Minibinder replacements against a Rhodobacterales globin domain

The binder covers a broad, mostly helical surface of a globin domain-containing protein from Rhodobacterales. The surface is rich in methionine, leucine and phenylalanine, with some charged and polar side chains among them.

Target sequence: MDPNDVDEMRSSFSTIFARKAELAERFYSHLFVHLPEVEELFGDDFSKQKEMFASMLTYCLKGVANSQSMPHAQAGLIKIHARFNLGSREMELAGKAVMAALEDVLGNDLSPKQRAVWEQAISGVMQLLLTETEAELAAQS

Starting binder, 64 residues: MPEIESLEDFFEYFEEEEDISFEEFLEYLERIAESDKSDSKSLIKARILIIIASFLYYLLSLLA

Computed backbone of the complex, before any changes:
């Protein structure tokens, strides 16, 4: 991803982090539209699930800030995806839910260029995770 | 790390312990996602959290 696209994503980050609880709420709302059977599983402790999402964002940020741990974390995530066969359907729906949640939180502050950059980044990450997981599964065979 | 059997208990413990690394956090999620002790709700929740962690970690790595 080129440096100008990174700068466009960074311009939104302060808003995303300041509103991470709202981002969590919007993410699960969009996810449940596509996976209503999963909503039933979360119904008795939904506020806790939103806290877990917000904590996850914070923990991911801490992990990325530690440059030595980043390659290990990326490799570990791919192995976990391969181990549990986390498939294209769930990944696609999660990616759509992430993008829709970002639109809800950032919509007033997103230019058309910023929206396109975020869409490309989320789509690119989805494709990277699916491609790397397929490669890991093939290597394990 | 104490014996933790639910995601909710893990996040409560994890919020109290500021020294737990992201890698340790992932190892715990993986154990919940595969544990015979976990009910089916906890298994599915953990797998969804793993997917979320993957998206967030890779997205944030683009900013690093």
């Amino acid at each position: 991803m080129d440096p100008n696209d990174v700068d466009e994503m960074r311009s939104s980050f302060s808003t995303i982090f300041a509103r991470k609880a709202e981002l969590a709420e919007r993410f699960y709302s969009h996810l449940f539209v596509h996976l209503p059977e999963v909503e039933e599983l979360f119904g008795d402790d939904f506020s806790k699930q939103k806290e877990m999402f917000a904590s996850m964002l914070t923990y991911c940020l801490k992990g990325v800030a530690n440059s030595q741990s980043m390659p290990h974390a990326q490799a570990g995530l791919i192995k976990i995806h391969a181990r549990f066969n986390l498939g294209s359907r769930e990944m696609e729906l999660a990616g759509k839910a992430v993008m829709a949640a970002l639109e809800d939180v950032l919509g007033n502050d997103l230019s058309p260029k910023q929206r396109a950059v975020w869409e490309q980044a989320i789509s690119g990450v989805m494709q990277l995770l699916l491609t790397e997981t397929e490669a890991e599964l093939a290597a394990q065979s | 790390m104490p014996e933790i059997e639910s995601l909710e208990d893990f996040f409560e413990y994890f919020e109290e312990e500021e020294d737990i690394s992201f890698e340790e956090f992932l190892e715990y999620l993986e154990r919940i996602a595969e544990s015979d002790k976990s009910d089916s709700k906890s298994l599915i929740k953990a797998r969804i959290l793993i997917i979320i962690a993957s998206f967030l970690y890779y997205l944030l790595s683009l900013l690093a």

Binder helix 3 makes most of the contacts, running from target Leu41 past Met56 and His81 to Phe13. Helix 2 lies along target Tyr59, Leu77 and Phe84, and helix 1 covers target Met52. All structures and outcomes here are computed, with nothing measured in an assay. Each candidate is made from the baseline, the best design so far, and compared with it.

1. E15W + L49Q + L62I + L63F leaves predicted binding unchanged. Binder Trp15 meets target Glu51 and Ser55, while Gln49 trades packing on target Met56 for a hydrogen bond to the target's own Gln49. At the end of helix 3, Ile62 loses target Met9 and Phe63 adds target Val6. These gains and losses may cancel, and the starting design remains the baseline.

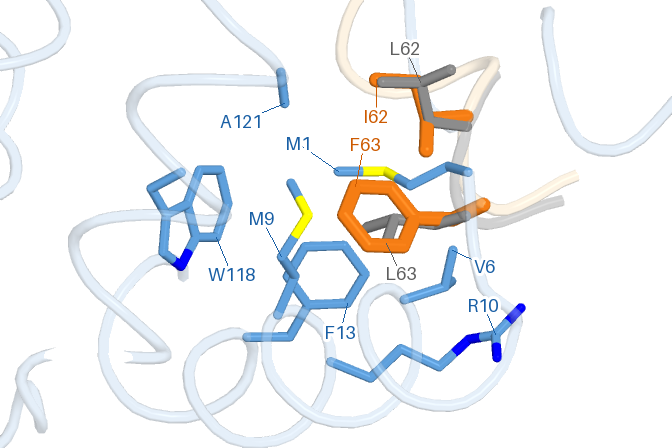
L63F and L62I near target Met1, Val6, Met9 and Phe13, with old side chains gray, new ones orange and target residues blue. Each close-up shows one of several predicted models, with close polar atoms joined by dashes; the text goes by what most predictions agree on, which may be fewer bonds.

2. With F14Y + Y57F, predicted binding is about the same, and neither replacement is kept. Binder Tyr14 only grazes target Tyr59, where phenylalanine packed. Binder Phe57 retains the tyrosine's partners, including target Cys60, Met70 and Leu77, suggesting that the ring matters more here than the hydroxyl.

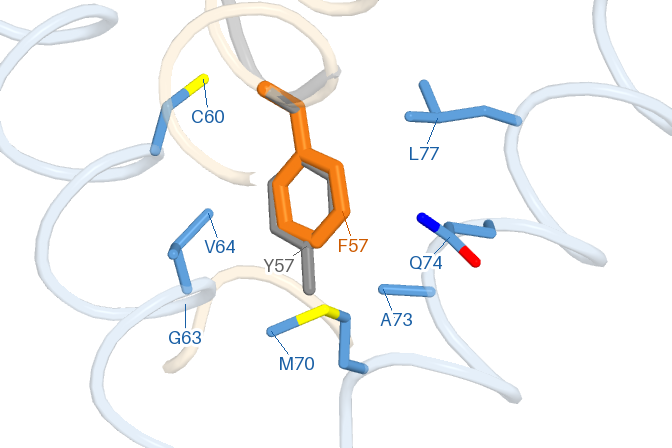
Y57F among target Cys60, Val64, Met70, Gln74 and Leu77.

3. E8Q + L59M reduces predicted binding. Replacing binder Glu8 removes a negative charge near target Asp45, which should help in principle. Binder Leu59, which packs against target Ala121, Ile122 and Val125, becomes a more flexible methionine. The candidate cannot be placed reliably on the target, so the cause stays open.

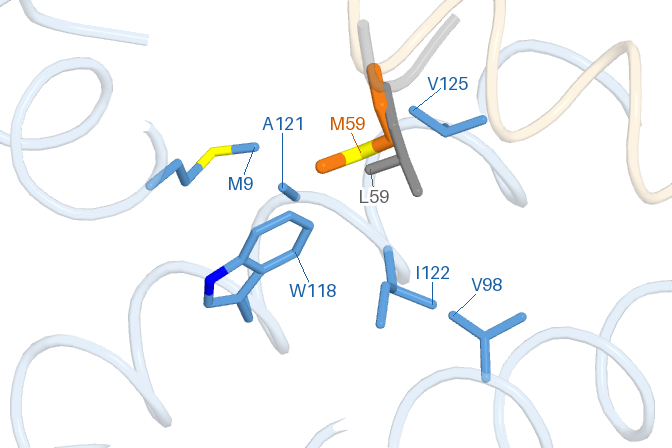
L59M near target Trp118, Ala121, Ile122 and Val125.

4. Predicted binding is reduced by L49A + I51V + L59A + L60S. Each replacement shrinks a nonpolar side chain on helix 3. In the baseline, Leu49 meets target Met52, Ile51 target Met91, Leu59 target Ile122 and Leu60 target Phe13. Lost hydrophobic packing is a plausible cause, although the new complex is too uncertain to show it.

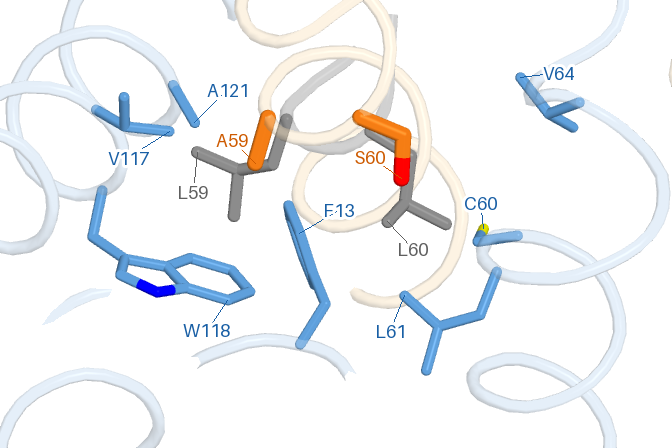
L60S and L59A near target Phe13, Cys60, Val64 and Ala121.

5. F11D + F55I improves predicted binding and becomes the baseline. On helix 1, Asp11 keeps target Met52 but loses Ser55. On helix 3, Ile55 retains only target Ala94 from a patch that included Met91, Val125 and Met126. Elsewhere, binder Phe10 gains target Met52, and binder Ser54 gains target Leu77. Removing bulky rings may let the helices settle differently, but the local contacts do not explain the gain.

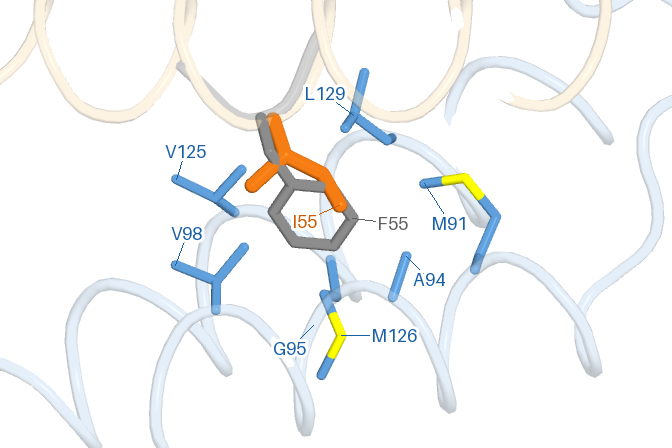
F55I beside target Met91, Ala94, Val125 and Met126.

6. A33L + L62Y gives improved predicted binding, and both replacements carry forward. Binder Leu33 offers target Phe84 a larger nonpolar surface than alanine does. Binder Tyr62 keeps target Met1 and Ala121 and extends to Met9 and Val125. Fuller packing at either site could account for the result.

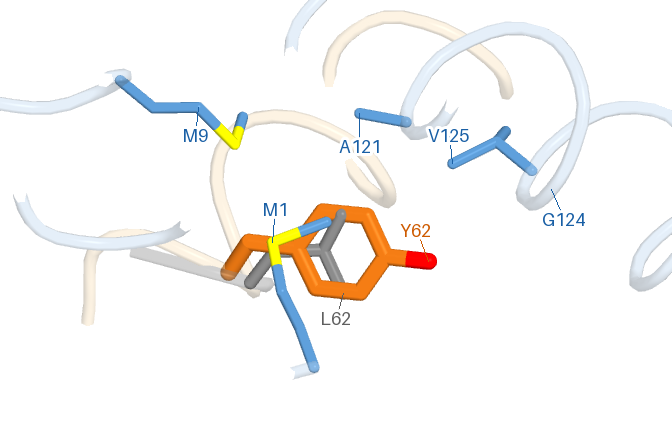
L62Y beside target Met1, Met9, Ala121 and Val125.

7. For F25L + K41Y + S54R + L56I, predicted binding is greatly reduced. In the baseline, binder Ser54 hydrogen-bonds to target His81, Lys41 forms a salt bridge with target Glu40, Phe25 covers target Met56 and Tyr59, and Leu56 meets target Phe53. Arginine may be too large for the serine's site, but no dependable arrangement emerges to test that idea.

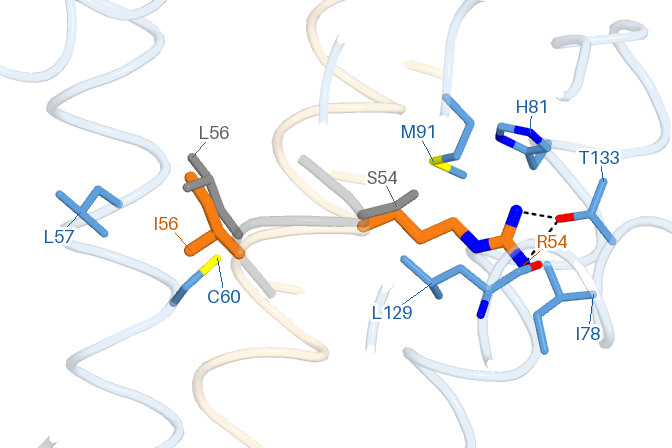
S54R and L56I near target Leu57, Cys60, His81 and Leu129.

8. F14N + L33F + K41W + Y62M sharply reduces predicted binding. The candidate removes the binder's rings from target Tyr59 (position 14) and the Met9 and Val125 patch (position 62). It also enlarges the side chain facing target Phe84 and deletes the charge paired with target Glu40. Its placement is uncertain, and no single replacement can be blamed.

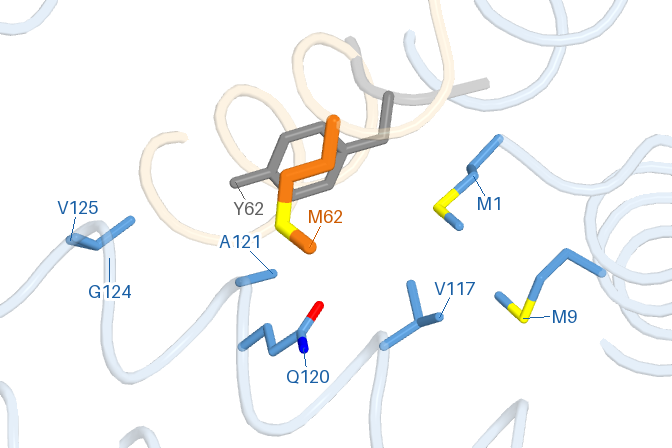
Y62M near target Met1, Met9, Ala121 and Val125.

9. Predicted binding falls steeply with L33I + A53G + Y57S + Y58L, and the new contacts cannot be assigned. Baseline Tyr57 spreads across target Cys60, Ala73 and Leu77, while Tyr58 hydrogen-bonds to the backbone of target Gln74 and covers target Leu129. Losing both rings probably costs packing. Gly53 may also loosen helix 3, and Ile33 changes the shape offered to target Phe84.

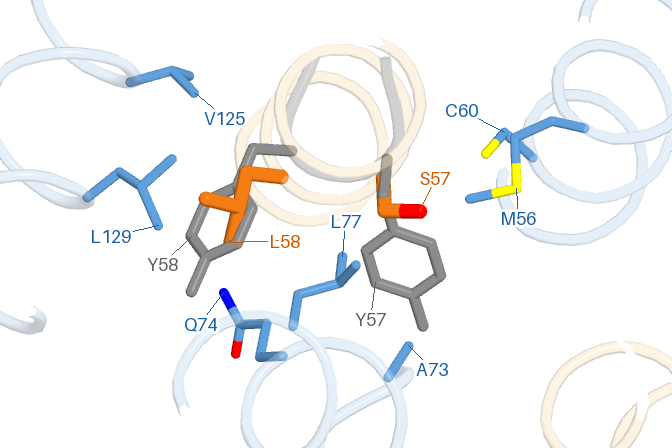
Y57S and Y58L near target Cys60, Gln74, Leu77 and Leu129.

10. Y62N alone greatly reduces predicted binding. A short polar amide replaces the ring lying against target Met1, Met9, Ala121 and Val125, and the binder no longer has a well-defined position. Asparagine appears poorly suited to this nonpolar patch, at least in this baseline.

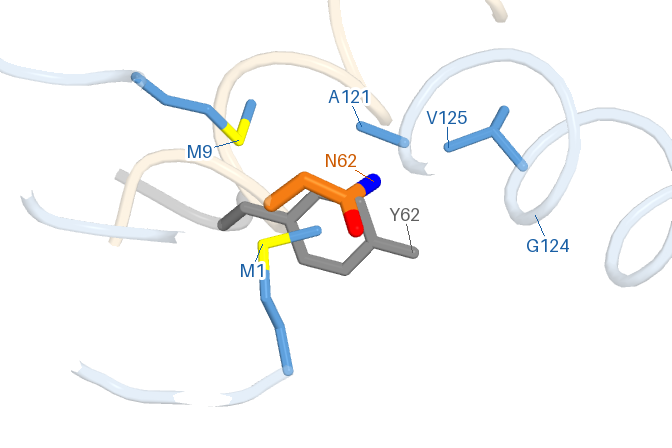
Y62N, laid onto the earlier design's pose, near target Met1, Met9, Ala121 and Val125.

11. S54V + Y58F results in reduced predicted binding. Binder Val54 still touches target Leu77 and Leu129 but loses the hydrogen bond to His81. Binder Phe58 keeps its packing and adds target Ile78, yet cannot bond to the backbone of Gln74. Binder Arg47 also loses its hydrogen bond to the backbone of target Phe84. Polar contacts seem to count even on this greasy surface.

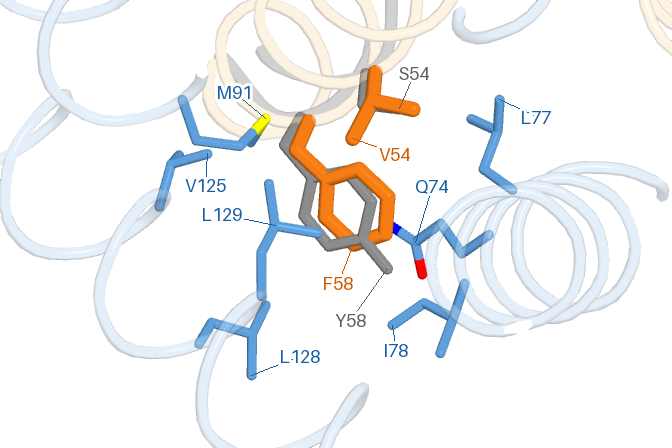
Y58F and S54V among target Gln74, Leu77, Ile78 and Leu129.

12. With I44K + I50T, predicted binding is reduced. Binder Lys44 still meets target Leu41, but brings a charge to a nonpolar contact. The smaller Thr50 keeps target Leu86 and loses Ile80. Either loss of hydrophobic character could contribute, as could the broken salt bridge between binder Glu15 and target Lys48.

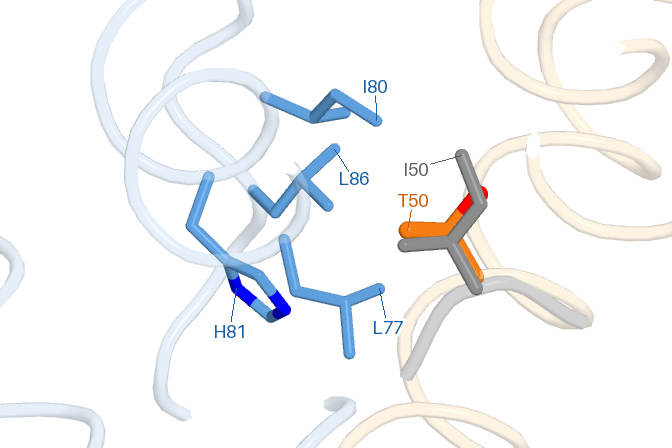
I50T beside target Leu77, Ile80, His81 and Leu86.

13. L49V + S54W strongly reduces predicted binding and yields no trustworthy complex. Valine shortens a side chain that reaches target Phe42, Met52 and Met56. Tryptophan puts a large ring where serine bonds to target His81. Arginine, valine and tryptophan at binder position 54 all accompany losses, suggesting a preference for a small hydrogen-bonding residue, though none is tested alone.

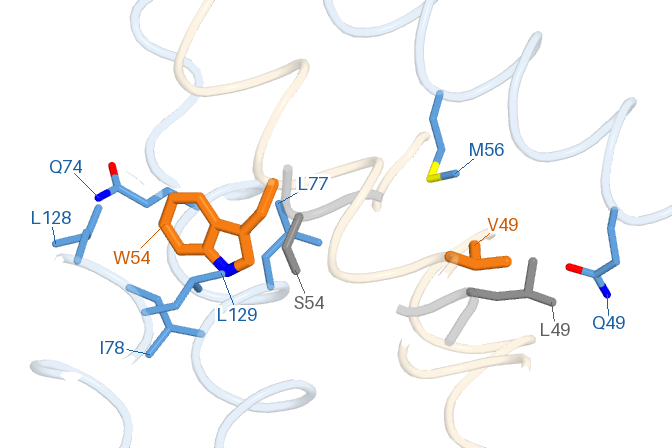
S54W and L49V near target Gln49, Met56, Leu77 and Leu129.

14. The candidate F14M + F25L + Y58L + Y62N has reduced predicted binding. Binder Leu25 preserves the phenylalanine's partners, but Met14 loses target Met52 and Ser55. Binder Leu58 gives up the hydrogen bond to target Gln74 and packing on Leu77 and Leu128, while Asn62 retains only target Met1. The contacts do not explain why this set fares less badly than Y62N alone.

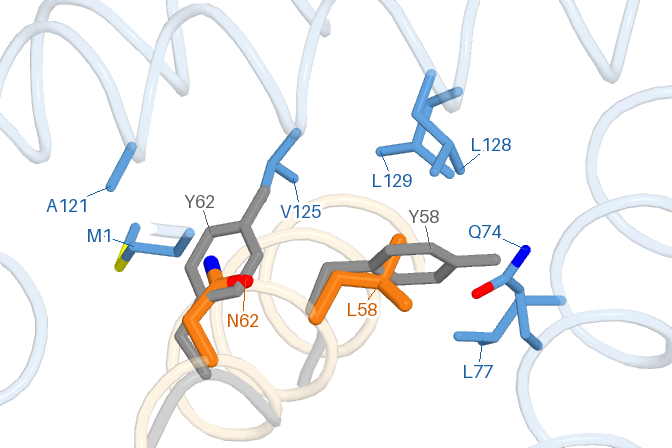
Y58L and Y62N near target Met1, Gln74, Val125 and Leu129.

15. Predicted binding is greatly reduced with L26F + E34M + I51L + L56P. Binder Phe26 adds target Met56, Leu51 exchanges target Leu86 for Ala94, and Pro56 gains neighbors including target Leu57 and Cys60. However, binder Met34 cannot maintain the salt bridge to target Arg83, and proline lacks the backbone NH that a helix needs. These costs may outweigh the added packing.

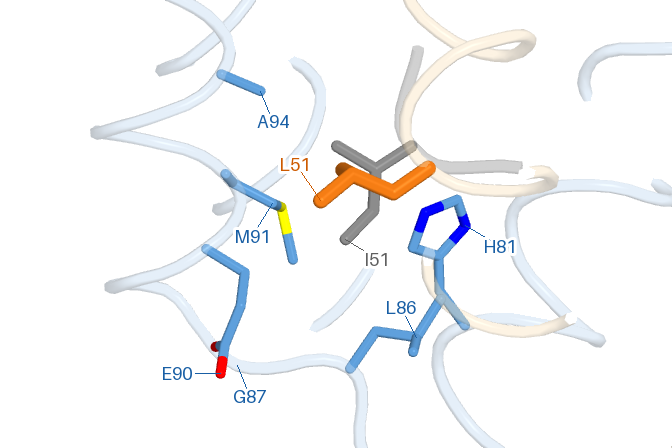
I51L beside target Leu86, Glu90, Met91 and Ala94.

16. E23A + R47E + I48V + Y62S brings a large reduction in predicted binding, with the binder's position unresolved. Baseline Arg47 donates hydrogen bonds to the backbone of target Phe84 and Asn85, which a glutamate side chain cannot do. Ser62 removes the ring from the target Met9 patch, and Val48 offers less to target Val38 and Phe42. These seem likelier causes than the loss of binder Glu23, which hardly reaches the target.

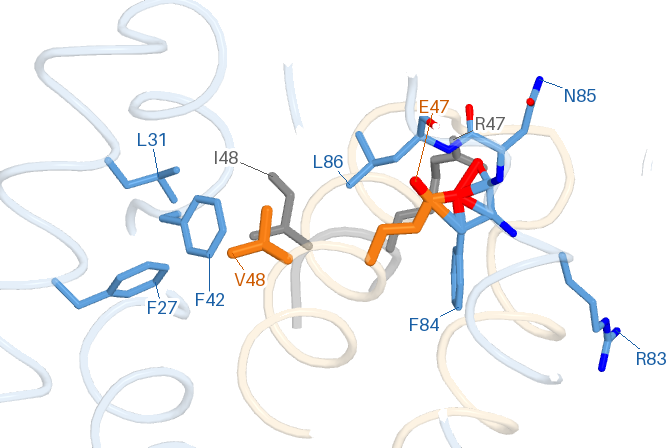
R47E and I48V near target Phe42, Phe84, Asn85 and Leu86.

17. K45T improves predicted binding and joins the baseline. Binder Lys45 lies against target Leu41 and Phe42 and hydrogen-bonds to the Leu41 backbone, whereas Thr45 rests on target Gln49. Helix 1 contacts also shift, with Leu7 gaining target Met52 and Phe10 gaining target Tyr59. The gain belongs to this replacement, perhaps because a shorter side chain lets the binder seat better.

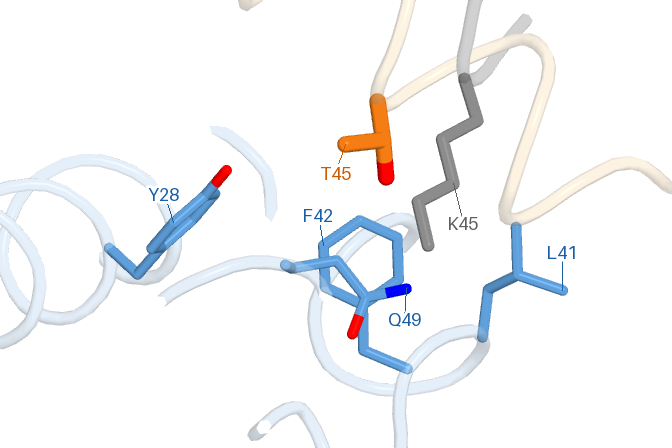
K45T among target Tyr28, Leu41, Phe42 and Gln49.

18. Predicted binding is improved by E8D + E23D + L26I + I52T, the new baseline. Binder Asp8 draws back from target Lys48, Asp23 remains peripheral, and Ile26 keeps target Leu77. Binder Thr52 holds target Phe53 and Met56 while releasing Phe27, Ala94 and Val98. Elsewhere, binder Tyr57 gains target Cys60 and Leu59 gains target Trp118. The replaced residues' own contacts offer no clear explanation.

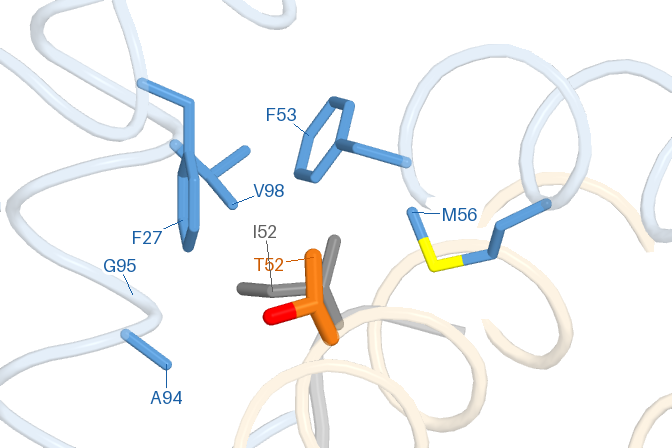
I52T among target Phe27, Phe53, Met56, Ala94 and Val98.

19. L56V leaves predicted binding essentially unchanged and is not kept. Binder Val56 packs against target Leu57 and Cys60, which leucine only brushes, but the added contact brings no evident benefit.

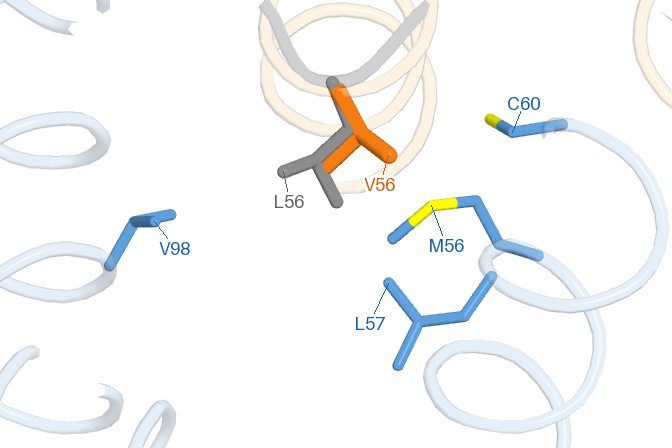
L56V beside target Met56, Leu57, Cys60 and Val98.

The best design is candidate 18, which carries E8D + F11D + E23D + L26I + A33L + K45T + I52T + F55I + L62Y. Its predicted binding is greatly improved over the start, and its interface is modelled with confidence.

Final sequence: MPEIESLDDFDEYFEEEEDISFDEFIEYLERILESDKSDSKSLITARILIITASILYYLLSYLA

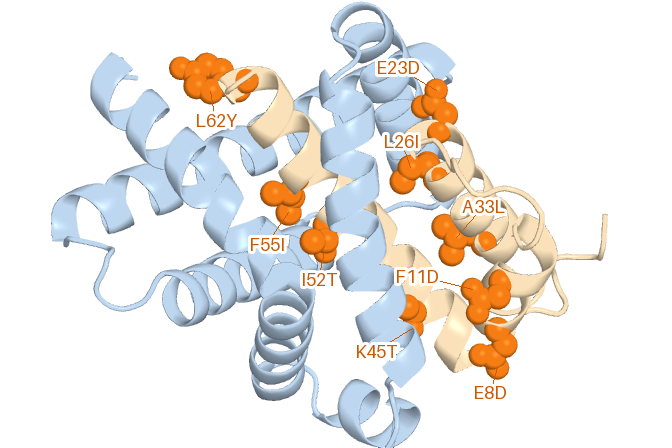
The final complex, with the target pale blue, the binder pale orange and side chains that differ from the start as orange spheres.

The predictions favor a largely hydrophobic helix 3 as the core of the interface. Binder Ile50 lies on target Ile80 and Leu86, and leucines 59, 60 and 63 gather around target Phe13. Aromatic rings suit binder positions 57 and 58, by target Gln74. Tyrosine is favored over asparagine at 62, although in the final model it packs only against target Met1. On helix 2, nonpolar residues at 22, 25, 26 and 33 cover target Tyr59, Leu77 and Phe84.

The favored designs also keep specific polar contacts: a small Ser54 to target His81, Arg47 to the backbone of target Phe84 and Asn85, and Glu34 to target Arg83. In the final model, binder Tyr58 bonds to target Glu132 and Asp11 pairs with target Lys48. More bulk is not always preferred, since threonine is favored at binder position 45, and smaller residues at 11, 52 and 55 appear in improved candidates.

The predictions argue against bulk at binder position 54, short polar residues at 57 or 62, charge reversal at 47, proline within helix 3, and trimming several of its hydrophobic side chains together. Most of these preferences are inferred from grouped replacements, with only K45T, Y62N and L56V tested alone.